# A nanobody against a bacterial PemK/MazF family toxin

The starting nanobody sits with its CDR2, CDR3 and nearby framework against a bacterial type II toxin-antitoxin system toxin of the PemK/MazF family. Every structure and outcome here is computed, and none is measured.

Target sequence: MTSWEVYEADLGWGPHPVVVISHPARATRKEFVEILDCATQRATRPPQDHEVVLGQSDGLDWPTFCKCDCIYAVPRGELKKHRGNVALERRRQIVRTVISAHGWNAL

Starting nanobody: QVQLVESGGGLVQAGGSLRLSCVVSGSDFSYYNYGWYRQAPGKQRELVAAIFDDGYTYYVDSVKGRFTISKDNAKKTVYLQMNSLKPEDTADYFCNLWEGDSGIGDVWGQGTQVTVSS

Backbone model:
């Protein structure tokens, strides 16, 4: 397990995709990993300011919102099925969106 | 235990139509989401269409406007209506069910072969 991998997790509301955003050293060795939660795009709407759309190039079967406004720390054992890797272009987009969703770009 | 049985495959001319059926037994049919996947020889299994528990549907670009996924709760059956078939639609077609947003469950049917001749 390393940064930018996409896994299936069930954190109490059913199986869904998550993106590992931990530093590679933490993702490899630590019991807890930092993740962003994802949800299926179930409506034809543009993403909100805190959302990045993932798809087939990222290992998902349909358009999926990666929600960048809340970073979770979860036990690595909760990450079950490996789905793929976030494409490099999307990684940059996620980083920018995490920064803006937390107001860090307005310091 | 949940079981999925696909049927309706066969040989058809390009431009023709087929309707695939997936009969679901052993579970609460309306609780799950359903998808049709296909696998051509030497290729990985890929999504074709999905129908969610709330009625939302998704289609991959290659089948939009040609294929329709639907379900009948009373018959516990998921359908794939395939129109304007092309040789590139030739594959084994599988139905799958899952809960939540992940899109790949552990339970698959045996598949039904669709062959589209030019």
């Amino acid at each position: 397990m390393t940064s930018w991998e996409v896994y299936e997790a069930d954190l109490g509301w059913g199986p869904h995709p998550v993106v590992v955003i931990s530093h590679p050293a933490r993702a490899t060795r630590k019991e807890f990993v930092e993740i962003l939660d994802c949800a299926t795009q179930r409506a034809t709407r543009p993403p909100q300011d805190h959302e990045v759309v993932l798809g087939q190039s990222d290992g998902l079967d349909w358009p999926t919102f990666c929600k960048c406004d809340c970073i979770y720390a979860v036990p690595r054992g909760e990450l079950k099925k490996h789905r793929g890797n976030v494409a490099l272009e999307r990684r940059r987009q996620i980083v920018r969106t995490v920064i803006s969703a937390h107001g860090w770009n307005a310091l | 235990q949940v079981q999925l049985v696909e049927s309706g495959g066969g040989l058809v001319q390009a431009g023709g139509s087929l309707r695939l059926s997936c009969v679901v037994s052993g579970s609460d049919f309306s609780y799950y989401n359903y998808g049709w996947y296909r696998q051509a020889p030497g290729k990985q299994r890929e999504l074709v269409a999905a129908i969610f528990d709330d009625g939302y549907t998704y289609y991959v670009d290659s089948v939009k406007g040609r294929f329709t996924i639907s379900k009948d709760n009373a018959k516990k059956t998921v359908y794939l209506q395939m129109n304007s078939l092309k040789p590139e639609d030739t594959a084994d077609y599988f139905c799958n069910l899952w809960e939540g947003d992940s899109g790949i469950g552990d339970v698959w049917g045996q598949g039904t072969q669709v062959t589209v001749s030019s």

Numbering runs sequentially along each chain, without an antibody scheme. Binder L47, A50, F52, Y58 and W98 surround target W62, while binder D53, D54 and D101 form salt bridges with target R42. CDR3 also runs past target E8, P15, K81 and R83. Each trial mutates the incumbent, the best design so far, and is compared with it.

## Around target W62 and R42

Trial 1. What does W98->R do in CDR3?

Prediction: The variant ranks far worse and has no reliable pose. Binder W98 packs against target W62, and arginine probably brings an unwelcome charge into this hydrophobic contact.

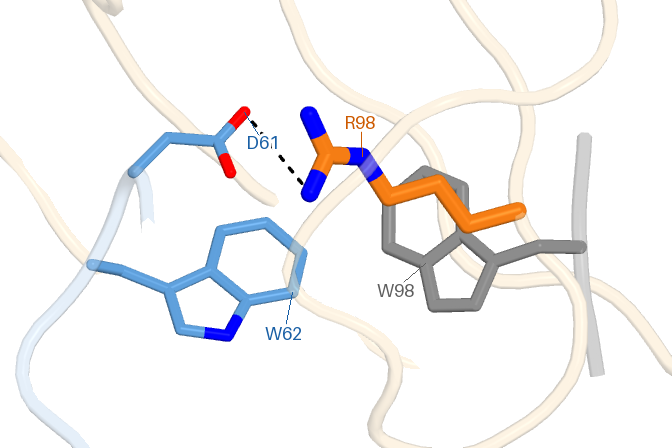
W98->R beside target D61 and W62, with the old side chain gray, the new one orange and target residues blue. Only one of the repeated predictions is pictured each time, with dashes for its possible hydrogen bonds; the text counts only contacts that most of the models share.

Trial 2. How do F52->V and Y56->H fare in CDR2?

Prediction: The nanobody is much less likely to bind, by the model, and its placement becomes uncertain. Binder F52 lies against target T40, R42 and W62; binder Y56 rests on R42 and hydrogen-bonds to the Q41 backbone. Smaller side chains may cover this patch poorly, though their effects cannot be separated.

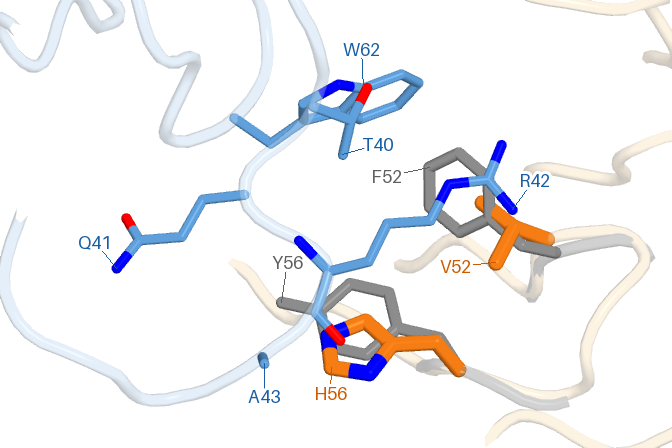
F52->V and Y56->H, overlaid on the incumbent's pose, with target T40, Q41, R42 and W62.

## The CDR3 and CDR2 loops

Trial 3. What follows from G105->E in CDR3?

Prediction: The mutation is predicted to be neutral and is not kept. Glycine only grazes target K81. Glutamate forms a salt bridge with it but also approaches the negative target E8, so attraction and repulsion may cancel.

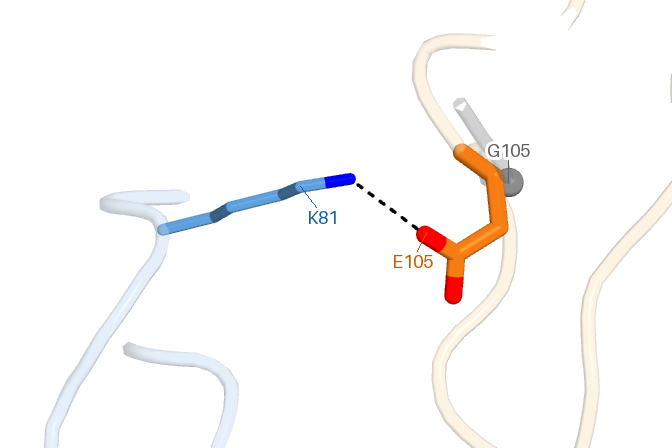
G105->E beside target K81.

Trial 4. What about F52->V with D53->L?

Prediction: This is a far poorer predicted binder, with no settled pose. The pair removes both the ring lying on target T40, R42 and W62 and the charge that binder D53 offers R42. Either loss could be responsible.

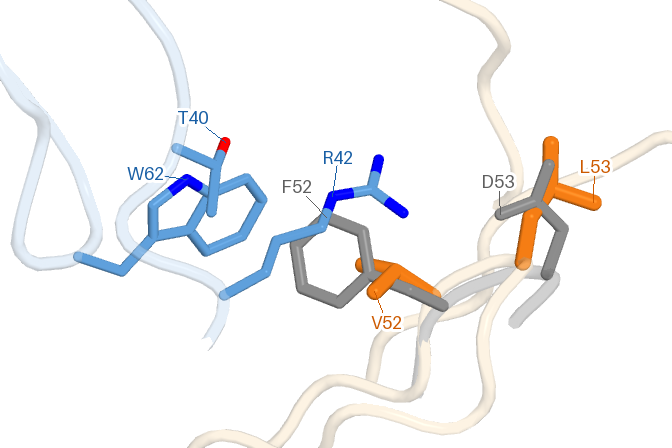
F52->V and D53->L, overlaid on the incumbent's pose, with target T40, R42 and W62.

Trial 5. How does CDR3 respond to G100->L and I104->E?

Prediction: Predicted affinity decreases sharply, and no dependable complex emerges. Binder G100 only brushes target P15 and R42, and binder I104 bonds to target K81 through its backbone. These contacts do not explain so large a drop.

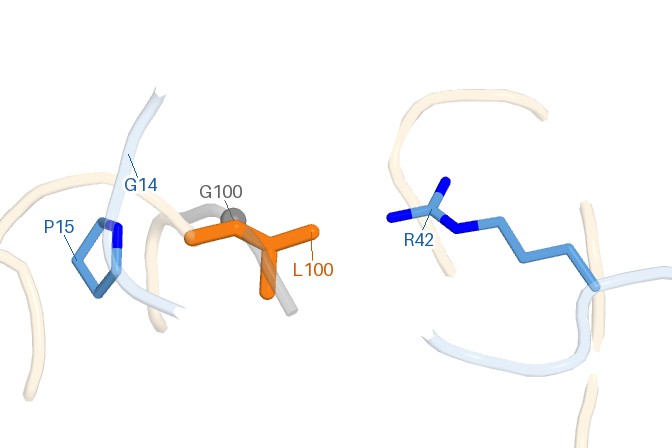
G100->L, overlaid on the incumbent's pose, with target G14, P15 and R42.

Trial 6. What happens with Y56->T and D101->Y?

Prediction: The pair is predicted to be strongly deleterious, leaving the pose unresolved. Binder D101 hydrogen-bonds to target T40 and the P15 backbone, packs on H16 and pairs with R42. Tyrosine lacks its charge and compact shape, but the loss of binder Y56 from target Q41 and R42 may also contribute.

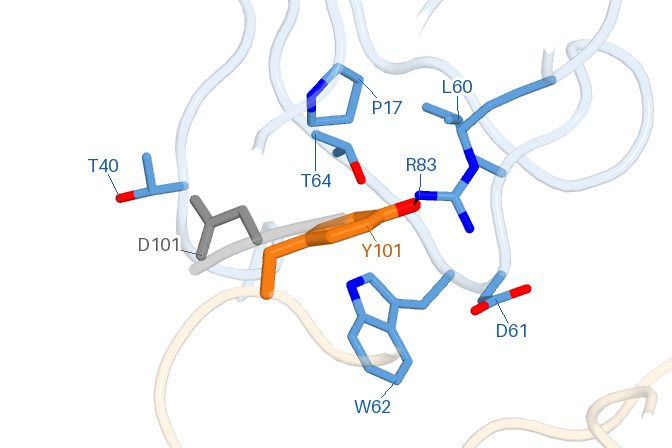
D101->Y among target P17, T40, D61, W62 and R83.

Trial 7. What does F52->D do alone?

Prediction: It ranks far worse, without a trustworthy pose. Although target R42 is positive, aspartate apparently cannot replace the broad, nonpolar ring that spans target T40, R42 and W62.

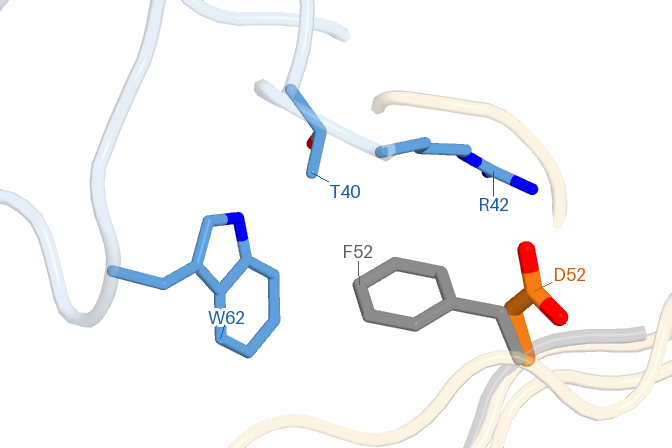
F52->D, overlaid on the incumbent's pose, with target T40, R42 and W62.

Trial 8. And F52->R with Y56->V?

Prediction: Binding is far less likely, by the model, which finds no convincing placement. Both rings that rest on target R42 are gone, and the new arginine may repel it. Neither mutation is isolated.

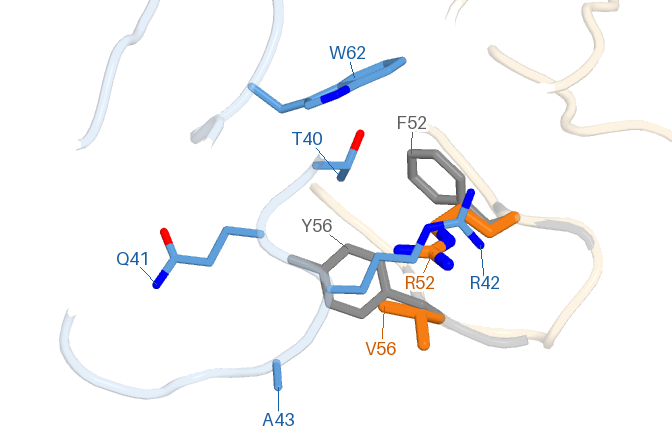
F52->R and Y56->V, overlaid on the incumbent's pose, with target T40, Q41, R42 and W62.

## CDR3 along target P15, K81 and R83

Trial 9. What is the effect of G100->M?

Prediction: Predicted affinity is about unchanged, so the starting design stays the incumbent. Where glycine makes only glancing contact, methionine packs on target G14 and P15, and its backbone hydrogen-bonds to target R42. There is evidently room here, but filling it brings no clear gain.

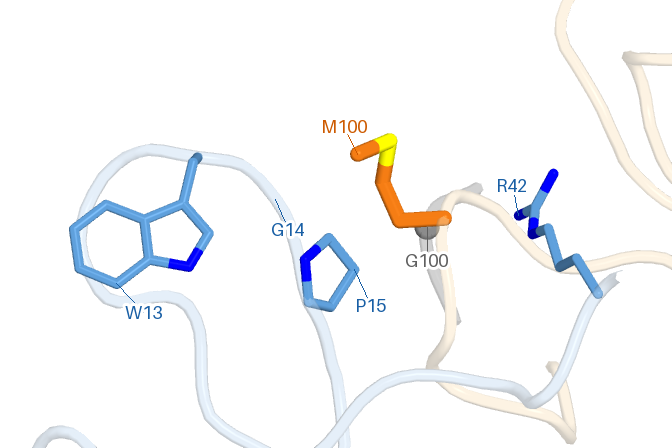
G100->M near target W13, G14, P15 and R42.

Trial 10. How do S102->A and I104->L fare?

Prediction: The variant is a better predicted binder and becomes the incumbent. Binder position 102 gives up hydrogen bonds to target E8 and the P15 backbone, keeps its packing on both and adds packing on H16. Binder L104 retains the backbone bond to target K81. The contacts do not clearly explain the gain.

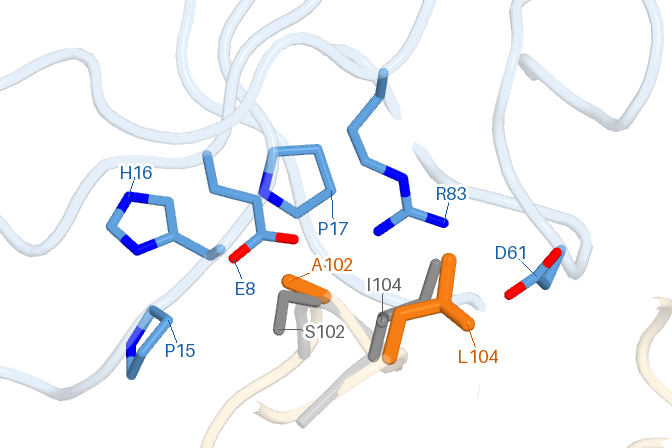
S102->A and I104->L with target E8, P15, H16 and R83.

Trial 11. What if A102->S restores the serine?

Prediction: The variant ranks about the same, and alanine stays. Serine hydrogen-bonds to target E8 and the H16 backbone, in exchange for packing on P15 and H16. Either small residue seems to fit, which suggests that I104->L supplies much of the previous gain.

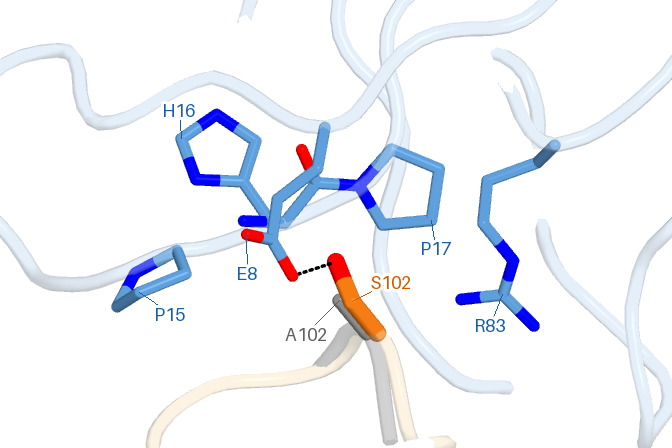
A102->S with target E8, P15, H16 and R83.

Trial 12. What comes of E99->D and L104->P?

Prediction: Predicted affinity increases, and both mutations are carried forward. Binder D99 packs on target P15 as glutamate does. The P104 backbone keeps the bond to target K81 and adds one to R83, as does binder G103, while binder A50 loses contact with target W62. Proline may hold the loop in a suitable shape, but its share is not isolated.

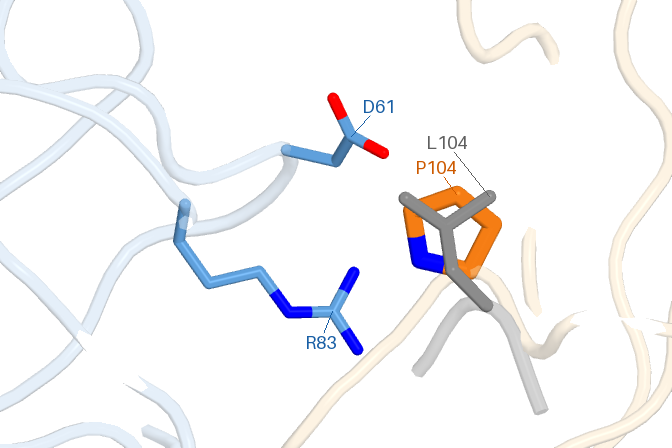
L104->P near target D61 and R83.

## Across both loops

Trial 13. How do Y56->L and Y58->K fare in CDR2?

Prediction: The design is a much poorer predicted binder, and its pose is uncertain. Leucine cannot make binder Y56's hydrogen bond to the target Q41 backbone, and lysine lacks the flat ring that binder Y58 lays on target W62 and P63. Either could matter.

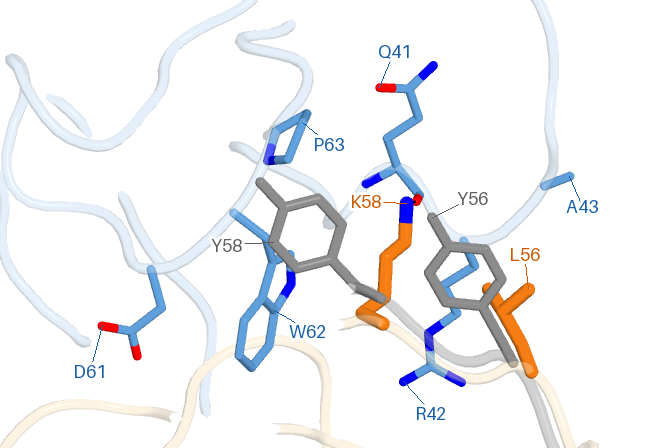
Y56->L and Y58->K with target Q41, R42, W62 and P63.

Trial 14. What about D53->Y with G100->Q?

Prediction: The combination ranks far worse and yields no reliable complex. Binder D53 can no longer form its salt bridge with target R42. Since position 100, beside target P15, tolerates methionine, that lost charge is the likelier cause, though glutamine is untested alone.

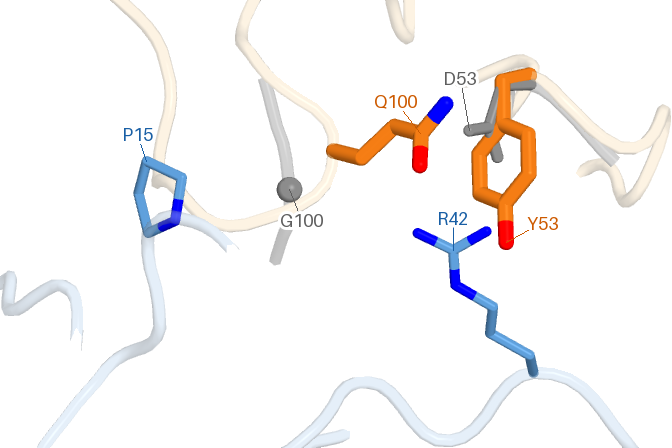
D53->Y and G100->Q, overlaid on the incumbent's pose, with target P15 and R42.

Trial 15. What does D106->Y do in CDR3?

Prediction: Predicted affinity decreases. Aspartate forms a salt bridge with target K81, which tyrosine scarcely reaches, and binder P104 loses its backbone bond to target R83. The charge pair probably helps secure this end of the loop.

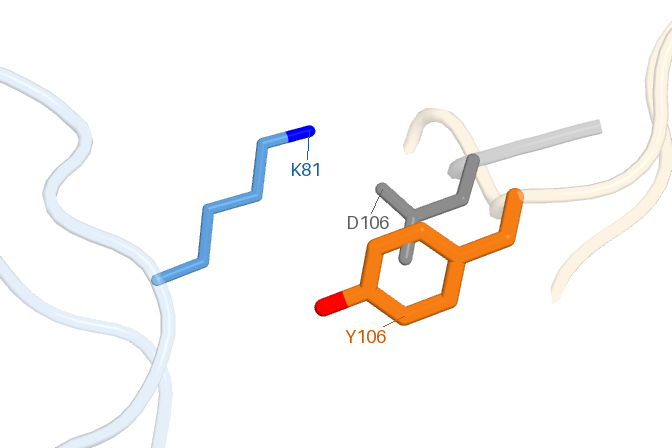
D106->Y beside target K81.

Trial 16. How do D54->K and D99->F fare?

Prediction: Together they are predicted to be deleterious. Binder K54 loses the salt bridge with target R42 and finds no lasting partner, as might be expected between like charges. Binder F99 packs on target G14 instead of P15. Hydrogen bonds from binder Y56 to target Q41 and from binder P104 to target R83 also disappear. The blame cannot be divided.

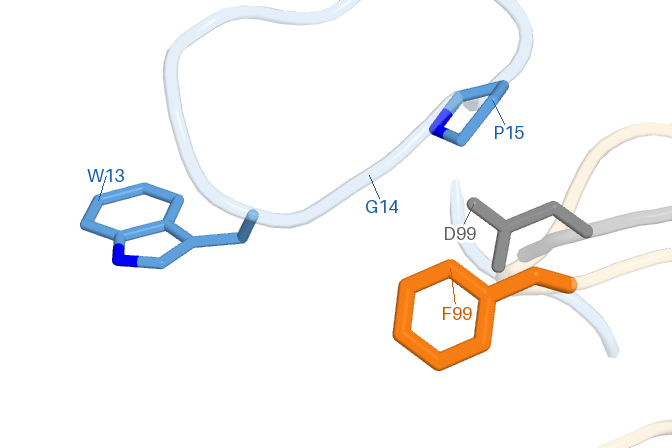
D99->F near target W13, G14 and P15.

Trial 17. What happens when Y58->E accompanies D106->Y?

Prediction: The nanobody is far less likely to bind, by the model, and has no stable placement. D106->Y alone breaks the salt bridge with target K81 at a smaller cost. The further drop suggests that glutamate is a poor substitute for the ring on target W62 and P63.

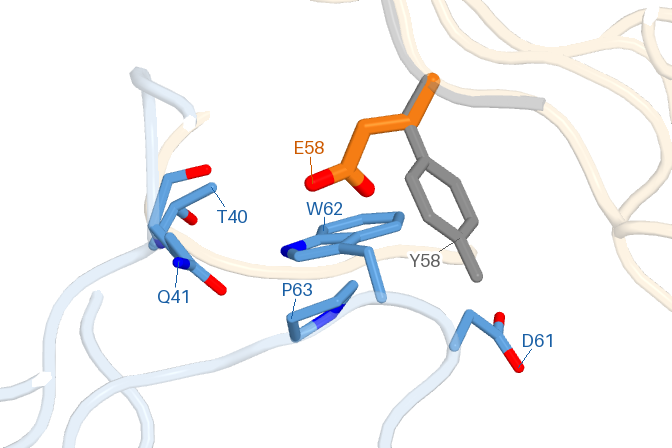
Y58->E, overlaid on the incumbent's pose, with target D61, W62 and P63.

## CDR3 beside target W62 and E8

Trial 18. What is the effect of W98->L?

Prediction: The mutation is predicted to be beneficial and joins the incumbent. Leucine still packs on target W62, and binder A50 regains contact there. Binder D99 shifts from target P15 to E8 despite their like charges, and binder A102 loses a backbone bond to P15. A smaller hydrophobic side chain may let the nanobody settle better around W62.

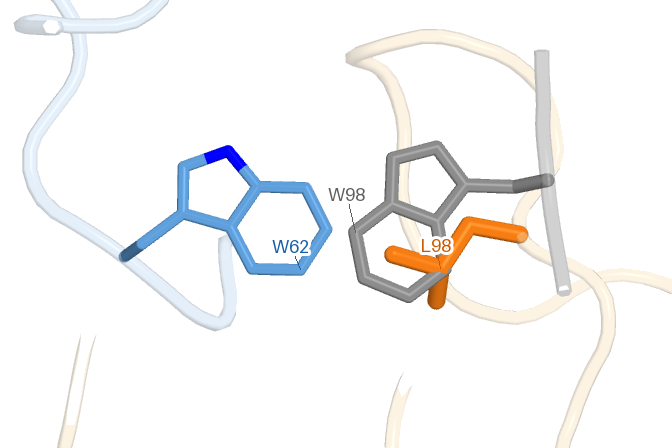
W98->L against target W62.

Trial 19. What does A102->W do?

Prediction: The variant ranks worse and is not kept. Alanine packs on target E8 and H16, while tryptophan also reaches V6, Y7, P15, P17 and K81 through R83. However, binder D99 loses a salt bridge, and binder P104 a backbone bond, both to target R83. The bulky ring probably displaces its neighbors, outweighing the extra packing.

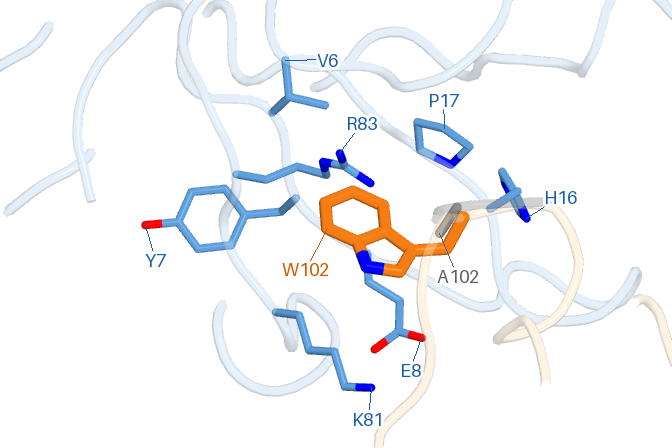
A102->W among target V6, Y7, E8, H16, P17, K81 and R83.

## The whole interface

The best design comes from trial 18 and carries W98->L, E99->D, S102->A and I104->P. It ranks far better than the start, and its interface is predicted with confidence.

Final nanobody: QVQLVESGGGLVQAGGSLRLSCVVSGSDFSYYNYGWYRQAPGKQRELVAAIFDDGYTYYVDSVKGRFTISKDNAKKTVYLQMNSLKPEDTADYFCNLLDGDAGPGDVWGQGTQVTVSS

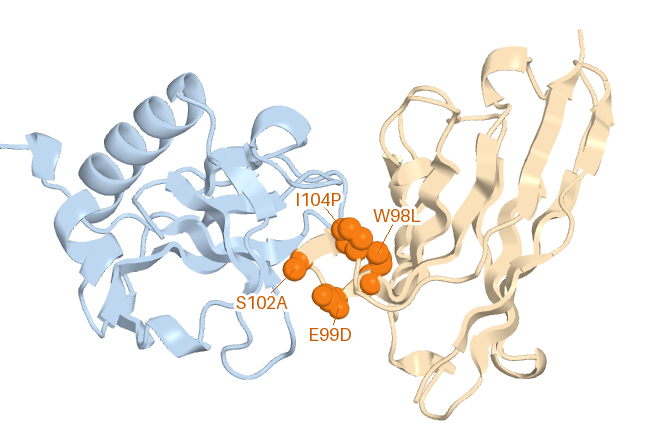
The final complex, with the target pale blue, the binder pale orange and side chains that differ from the start as orange spheres.

Around target W62, the predictions favor a hydrophobic cradle of binder L47, A50, F52, Y58 and L98, with binder Y37 hydrogen-bonding to neighboring target D61. Keep the rings at 52 and 58, prefer leucine to tryptophan at 98, and avoid charges at these positions.

At target R42, they favor acidic D53, D54 and D101 on the binder, alongside its Y56 ring, although these are changed only in paired mutations.

Toward target K81 and R83, they favor aspartate at binder 106, aspartate at 99 together with proline at 104, and a small residue at 102. Extra contacts from positions 100 and 105 bring no predicted benefit. Avoid bulk at 102 and mutations that strip away the salt bridges to target R42 or K81.